Scientist: The surface our nanobody covers lies on a bacterial DUF5678 domain-containing protein, where hydrophobic strand residues sit beside helices bearing lysines and tyrosines.

The target is: MYKTKFSNDEYFRKNFTELVNKYGGLWIAIAGGKKVMVGPKHMLSEMFKKARKKFPGDTPLISPIPKKEEIQCIL

The starting nanobody is: QVQLVESGGGLVQAGGSLRLSCAASGFTSSIFMEWWYRQAPGKEREWVAAINVENGRTWYADSVKGRFTISRDNAKNTVYLQMNSLKPEDTAVYYCNVDVDDDDDPFKEYWGQGTQVTVSA

Predicted starting complex, target first:
């Protein structure tokens, strides 16, 4: 039985609006169902390593966070 | 508790310079990223600059690259934003923000009241 833990995909979907508002245009690393690190594209290797160190048994989710204007265009 | 106190804002003519400061205090979790954001009236808050506390690497939004420099004084636990060649488009309230390594509330944020920067033509 899962308490408050989300899968990494569920974390991203559930928090999408806040991520866009705060971090639009950056990238996020999610592991253990939690935000581990946010950063620009050229930090992806560093973000992956931190996620693997913090949650070694999990495959991190690494995803771009769209800007708010990009969401409107996609719909 | 982490406290963030921004200072150094003001009125400056286009082409001028300002140095913003953000003093951090408190000790609950390790700070690993420090950020500067800005928000102009009627616009979305936008990321401006960031610094990794552990290794000193820096990042800038394209709109400020080459004009703004983020730096950190580890002894004072203070981050700075040196703003050169200021433009009217840089007019905004500037906020500092930190990312901490804390599992309890991943979106808990520490913000000050911000510091107003006004750049006149």
């Amino acid at each position: 039985m899962y308490k408050t833990k989300f899968s990494n995909d569920e974390y991203f979907r559930k928090n999408f609006t806040e991520l866009v508002n705060k971090y639009g245009g950056l990238w996020i690393a999610i592991a253990g169902g939690k935000k581990v690190m946010v950063g620009p594209k050229h930090m992806l290797s560093e973000m992956f390593k931190k996620a693997r160190k913090k949650f070694p048994g999990d495959t991190p989710l690494i995803s771009p966070i769209p800007k708010k204007e990009e969401i409107q265009c996609i719909l | 508790q982490v406290q963030l106190v921004e200072s150094g804002g003001g009125l400056v003519q286009a082409g001028g310079s300002l140095r913003l400061s953000c003093a951090a205090s408190g000790f609950t979790s390790s700070i690993f990223m420090e950020w500067w954001y800005r928000q102009a009236p009627g616009k979305e808050r936008e990321w401006v600059a960031a610094i990794n506390v552990e290794n000193g690497r820096t990042w800038y939004a394209d709109s400020v690259k080459g004009r703004f420099t983020i730096s950190r004084d580890n002894a004072k636990n203070t981050v700075y934003l040196q703003m050169n060649s200021l433009k009217p488009e840089d007019t905004a309230v500037y906020y500092c923000n930190v990312d901490v390594d804390d599992d309890d509330d991943p979106f808990k944020e520490y913000w000050g009241q911000g510091t107003q920067v006004t750049v006149s033509a």

Colleague: Numbering runs sequentially along each chain, without an antibody scheme. All the structures and binding outcomes we discuss are computed predictions, not measurements.

Scientist: The first design changes binder Ser29 to Gly and Phe107 to Tyr. Ser29 has no stable contact, while Phe107, in CDR3, rests against target Tyr11, Asn15, Glu18 and Leu19. Does this compromise recognition?

Colleague: No, predicted recognition is about the same, so the starting sequence remains our working design. The pose shifts, and Tyr107 lies against target Lys34 and Lys35, hydrogen bonding to the Lys34 backbone. One set of contacts may simply replace another.

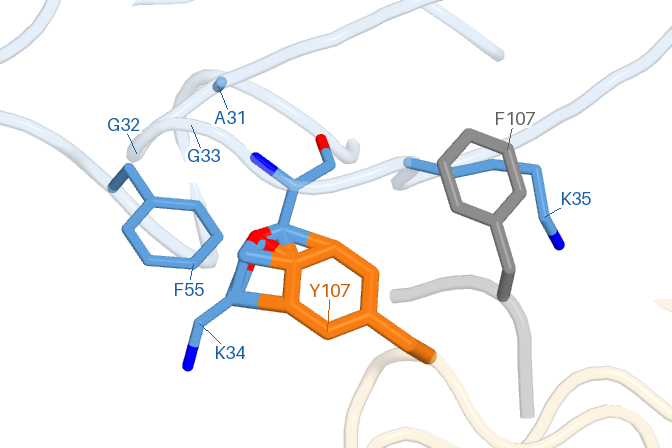
Binder Phe107 to Tyr near target Lys34 and Lys35, with the old binder overlaid on the new pose, the old side chain gray, the new orange and target residues blue. In every panel, a dashed line is a polar contact in that particular model; a bond that most other predictions lack is treated as absent in the text.

Scientist: Binder Trp35 touches target Leu26, and binder Asp101 forms salt bridges with target Lys50 and Lys54. If Trp35 to Leu and Asp101 to Pro were the only differences, would binding remain the same?

Colleague: Yes, roughly, in the prediction, and neither is kept. The variant cannot be placed reliably, though, so this is weak evidence that either residue is dispensable.

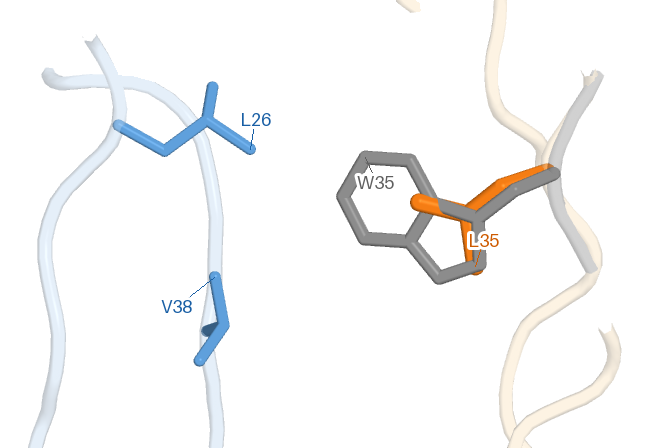
Binder Trp35 to Leu, overlaid on the earlier pose near target Leu26 and Val38.

Scientist: In CDR2, Asn52 hydrogen bonds to target Glu46. Is Asn52 to Val favourable or unfavourable?

Colleague: Favourable, by prediction, and it enters the working design. Val52 only grazes target Met37 and Met43, but binder Trp35 and Trp47 gain contact with target Tyr23. A small nonpolar residue beside the methionines may let the whole face settle better.

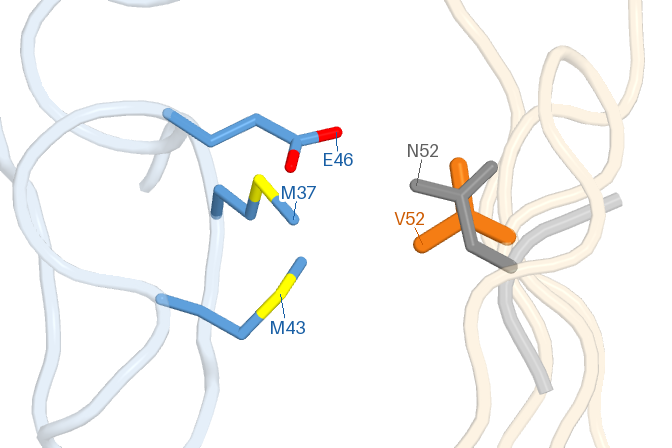
Binder Asn52 to Val beside target Met37, Met43 and Glu46.

Scientist: Binder Arg57 lies against target Met43 and pairs with Glu46, while binder Pro106 touches target Lys34. Do Arg57 to Thr and Pro106 to Gly compromise recognition?

Colleague: No, predicted recognition improves, and both carry forward. Thr57 still touches Met43, the backbones of binder Gly106 and Asp102 hydrogen bond to target Lys54, and that of binder Asp104 to Lys34. Glycine may free CDR3 to reach those lysines, though the mutations' effects cannot be separated.

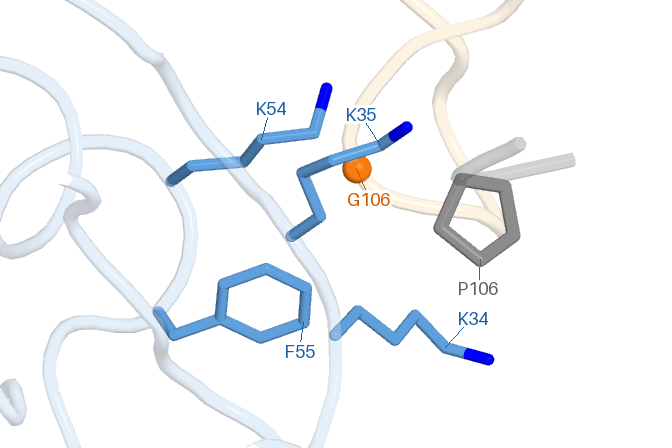
Binder Pro106 to Gly near target Lys34 and Lys54, with the old binder overlaid on the new pose.

Scientist: In CDR1, Phe32 sits against target Met37 and Lys50, while binder Asp103 just brushes target Lys54. With only Phe32 to Leu and Asp103 to Tyr, would binding remain the same?

Colleague: No, it is predicted to decrease, so both are dropped. Tyr103 reaches target Lys34, Lys54 and Phe55, but Leu32 makes scant contact, and binder Asp101 loses its Lys50 salt bridge. Two backbone bonds to Lys54 also go, and the losses probably outweigh the gain.

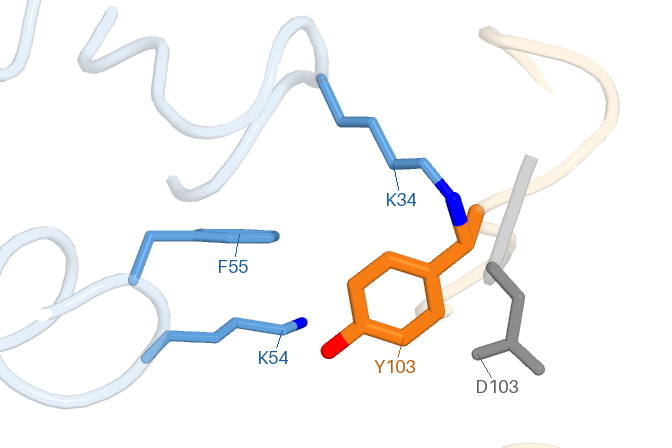
Binder Asp103 to Tyr near target Lys34, Lys54 and Phe55, with the old binder overlaid on the new pose.

Scientist: Binder Trp59 covers target Gly39 and Pro40, Asp101 pairs with target Lys50 and Lys54, and the Asp102 backbone bonds to Lys54. Is combining Trp59 to Tyr, Asp101 to Ser and Asp102 to Glu favourable or unfavourable?

Colleague: Strongly unfavourable in the prediction, so the working design stands. No dependable pose emerges to explain it, although shrinking an aromatic contact while removing a paired charge could be costly.

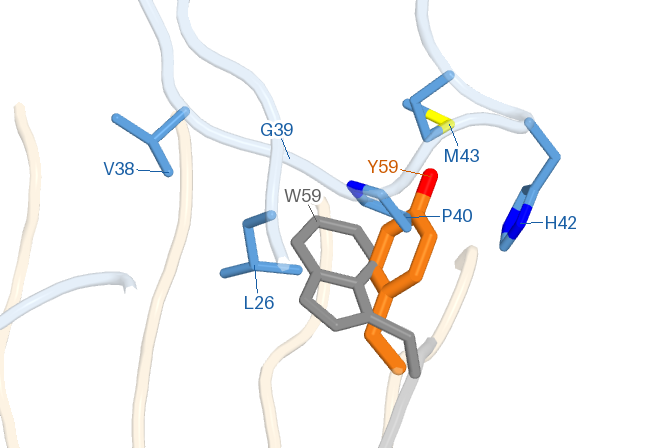
Binder Trp59 to Tyr, overlaid on the earlier pose near target Gly39, Pro40 and Met43.

Scientist: Does binder Phe32 to Val alone, replacing the ring against target Met37 and Lys50, compromise recognition?

Colleague: Yes, predicted recognition suffers, and Phe32 stays. Val32 makes no lasting contact, and the bridge from binder Asp101 to Lys50 disappears again. Valine is probably too short to reach this patch.

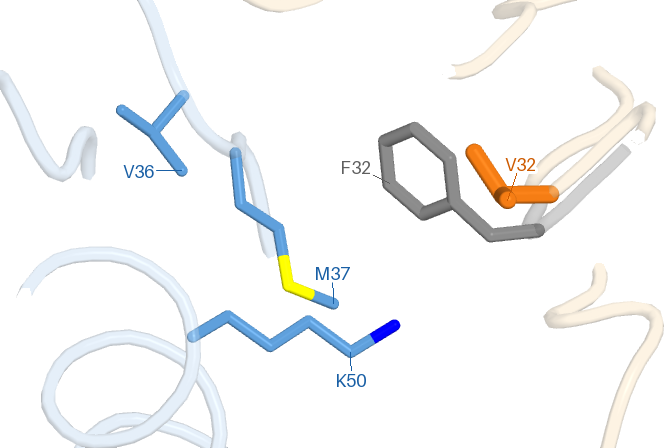
Binder Phe32 to Val beside target Val36, Met37 and Lys50.

Scientist: Binder Phe32 has those same partners, Phe107 now touches target Lys35 and Val36, and Glu109 pairs with target Lys22 and Lys35. If Phe32 to Tyr, Phe107 to Tyr and Glu109 to Thr were the only differences, would binding hold steady?

Colleague: No, modelled binding decreases, and none is kept. Tyr32 preserves its contacts and Tyr107 hydrogen bonds to target Lys50, but Thr109 only skims Lys35. Losing two salt bridges is a plausible cause, though not an isolated one.

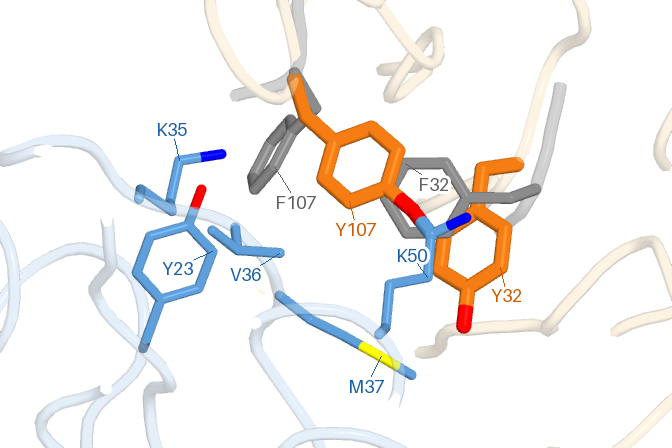
Binder Phe107 to Tyr and Phe32 to Tyr near target Val36, Met37 and Lys50.

Scientist: Binder Phe32 and Met33 both touch target Met37, Phe32 also meets Lys50, and the Gly106 backbone bonds to target Lys54. Are Phe32 to Leu, Met33 to Val and Gly106 to Asp favourable or unfavourable together?

Colleague: Strongly favourable, as computed, and all three join the working design. Leu32 holds both Met37 and Lys50 this time, while Val33 grazes Met37. Asp106 hydrogen bonds to target Tyr11 and the Lys35 backbone, and binder Asp99 to target Tyr23. These bonds may anchor CDR3, but the credit belongs to the combination.

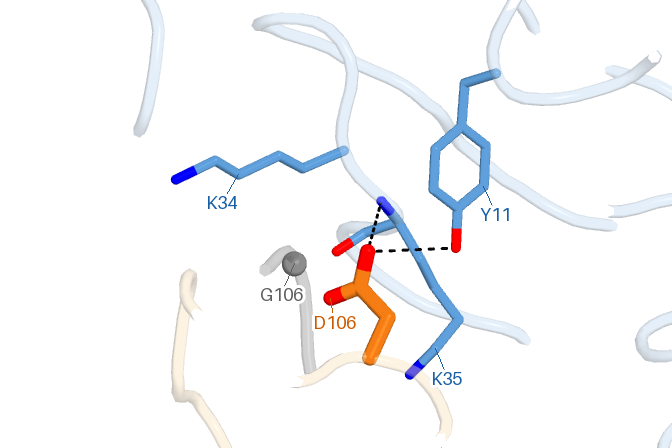
Binder Gly106 to Asp near target Tyr11 and Lys35, with the old binder overlaid on the new pose.

Scientist: Binder Asn97 hydrogen bonds to target Lys22, and Phe107 now lies along target Asn15, Glu18 and Leu19. Do Asn97 to Tyr and Phe107 to Tyr compromise recognition?

Colleague: Yes, it is predicted to weaken, so neither stays. Tyr97 contacts target Lys22 and Tyr23, but Tyr107 has no stable partner, and binder Asp106 loses its bond to target Tyr11. The added bulk may displace CDR3.

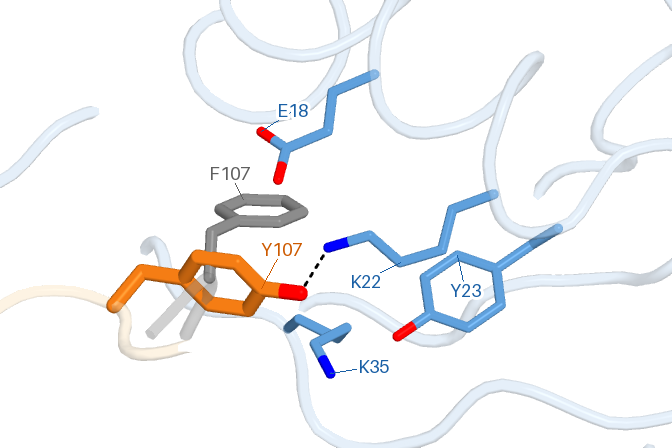
Binder Phe107 to Tyr near target Glu18, Lys22 and Lys35, with the old binder overlaid on the new pose.

Scientist: Take binder Leu32 to Ile, at target Met37 and Lys50, and Asn97 to Val, at the bond to target Lys22. With only those differences, would binding remain the same?

Colleague: No, predicted binding falls sharply, and both are discarded. Ile32 keeps only Lys50, Val97 has no steady partner, and binder Asp99 and Asp106 lose their bonds to the target tyrosines. Side chains branching close to the backbone may fit these positions poorly.

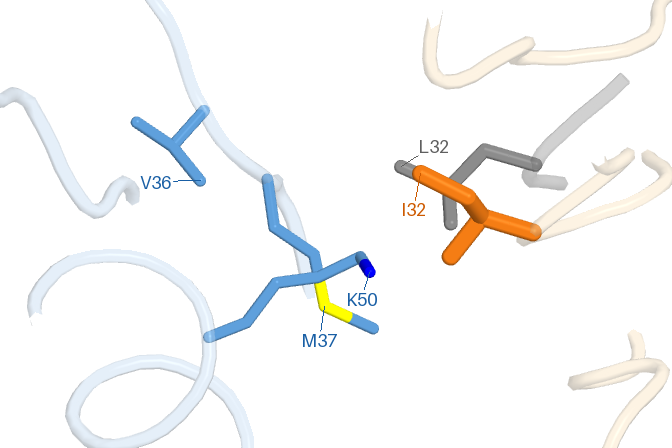
Binder Leu32 to Ile beside target Val36, Met37 and Lys50.

Scientist: Binder Asp103 currently has no stable contact. Is Asp103 to Tyr alone favourable or unfavourable?

Colleague: Neither; it looks neutral in the prediction and is not adopted. Tyr103 settles against target Lys34, Lys54 and Phe55, so extra contact need not bring a gain.

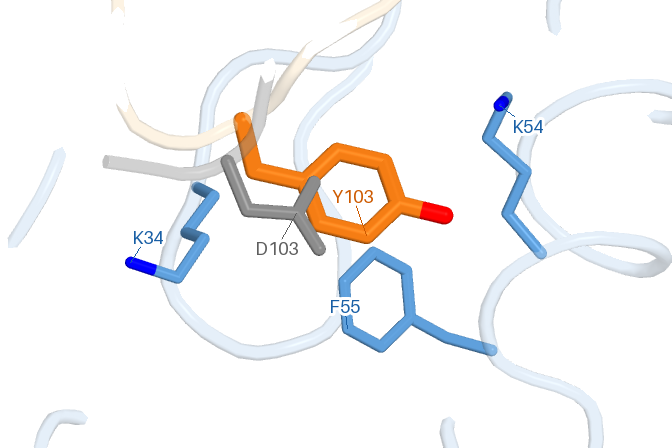
Binder Asp103 to Tyr beside target Lys34, Lys54 and Phe55.

Scientist: Now Asp103 to Tyr comes with Asn55 to Ser, Asp102 to Ser and Glu109 to Asp. Binder Asn55 brushes target Glu46, and the others lack steady partners. Does this set compromise recognition?

Colleague: No, predicted recognition improves, making this the working design. Asp109 forms a salt bridge with target Lys22, and the Ser102 and Tyr103 backbones bond to target Lys54 and Lys34 respectively. Ser55 has no stable contact, and binder Asp106 loses its bond to target Tyr11. Since Tyr103 alone looks neutral, the gain probably needs one or more of its companions.

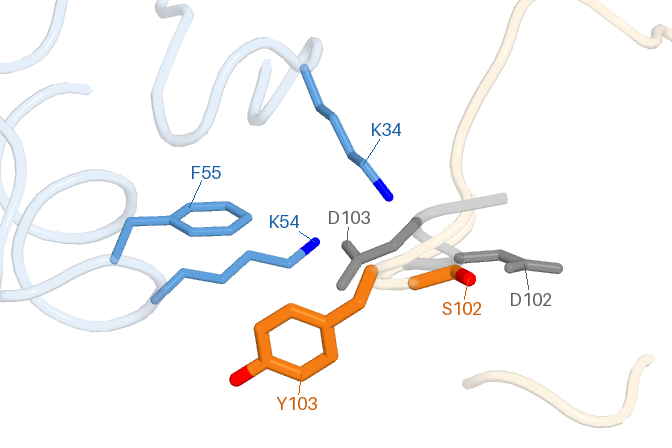
Binder Asp103 to Tyr and Asp102 to Ser near target Lys34, Lys54 and Phe55.

Scientist: Binder Tyr103 engages target Lys34, Lys54 and Phe55, Asp105 grazes target Lys34 and Lys35, and Phe107 covers target Tyr11, Asn15, Glu18 and Leu19. With only Tyr103 to Asp, Asp105 to Asn and Phe107 to Met, would binding remain the same?

Colleague: Yes, it is predicted to stay about level, and the working design is unchanged. All three new residues make little or no contact, so the contacts do not explain this tolerance.

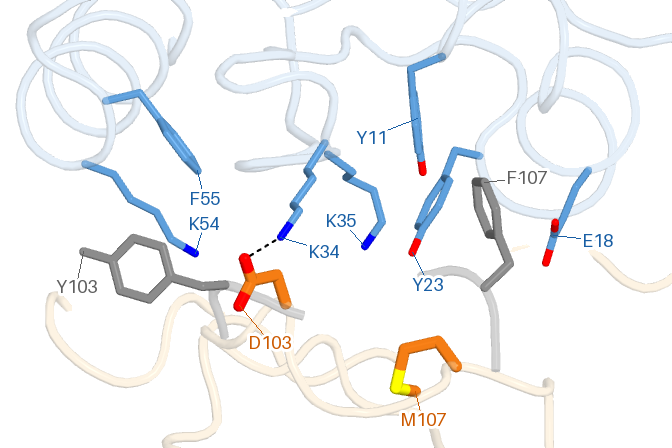
Binder Tyr103 to Asp and Phe107 to Met near target Tyr11, Glu18, Lys34 and Lys54.

Scientist: Binder Val33 brushes target Met37, Trp59 covers target Gly39, Pro40 and Met43, and Asp105 skims target Lys34 and Lys35. Are Val33 to Ile, Trp59 to Met and Asp105 to Gly favourable or unfavourable?

Colleague: Strongly unfavourable, as modelled, and none carries forward. Ile33 meets target Val38, and Met59 meets target Leu26 and Pro40, while binder Leu32 and Trp47 lose target Met37 and Tyr23 respectively. The mutations together seem to disturb the central hydrophobic fit.

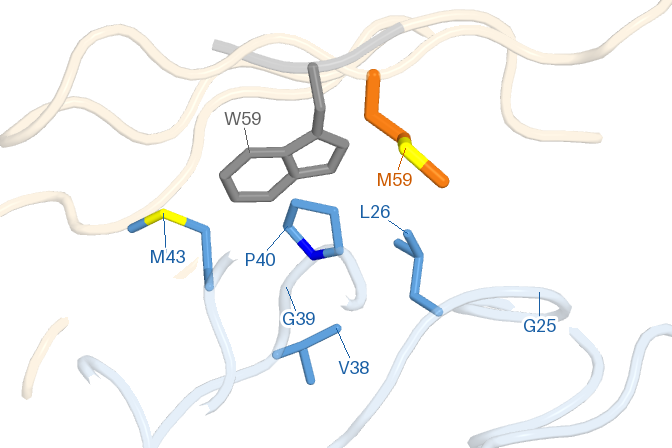
Binder Trp59 to Met near target Leu26, Gly39, Pro40 and Met43.

Scientist: Binder Val52 rests on target Met43, and Asp99 touches and hydrogen bonds to target Tyr23. Do Val52 to Leu and Asp99 to Val compromise recognition?

Colleague: Yes, severely in the prediction, and both are rejected. Without a reliable pose, crowding near Met43 and a lost bond to Tyr23 are only possible explanations.

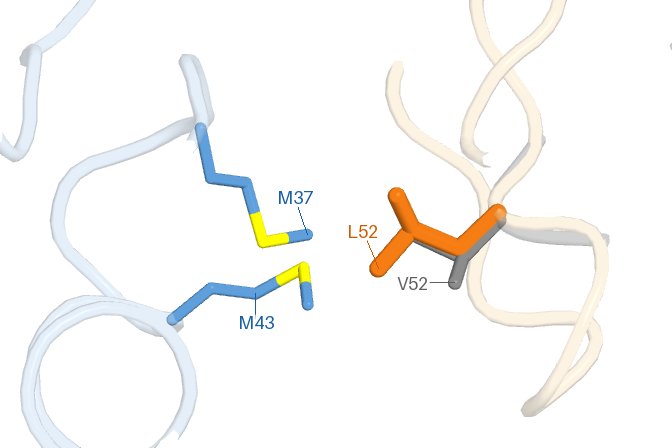
Binder Val52 to Leu, overlaid on the earlier pose near target Met37 and Met43.

Scientist: Which design comes out best overall?

Colleague: The working design that adds Ser55, Ser102, Tyr103 and Asp109 to the earlier Leu32, Val33, Val52, Thr57 and Asp106. Its interface is confidently modelled, and its predicted binding is far better than at the start.

Its sequence is: QVQLVESGGGLVQAGGSLRLSCAASGFTSSILVEWWYRQAPGKEREWVAAIVVESGTTWYADSVKGRFTISRDNAKNTVYLQMNSLKPEDTAVYYCNVDVDSYDDDFKDYWGQGTQVTVSA

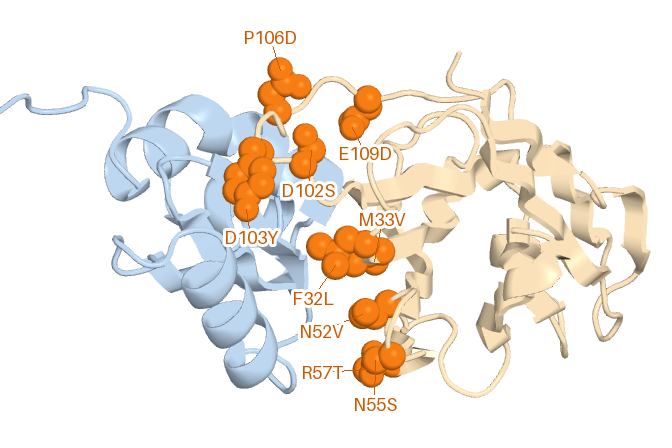
The whole final complex, with the target pale blue, the binder pale orange and side chains that differ from the start as orange spheres.

Scientist: So what does this target want from a binder?

Colleague: The predictions favour a hydrophobic centre. Binder Trp35 and Trp47 cover target Tyr23 and Leu26, while Trp59 spans target Gly39, Pro40 and Met43, with compact Val52 and Thr57 alongside. Binder position 32 seems to need enough reach for target Met37 and Lys50, which phenylalanine supplies, as does leucine in a suitable setting.

Around that centre, they favour polar partners: binder Asn97 and Asp109 for target Lys22, Asp99 for target Tyr23, and Asp101 for target Lys50 and Lys54, although one uncertain design tolerates losing Asp101. The rings at binder positions 103 and 107 appear less important than their contacts suggest.

They argue against valine at binder position 32. Designs that replace Trp59, Asn97 or Asp99, or remove the charge at 109, also fare worse, though always with other mutations present, so those are the side chains to change most cautiously.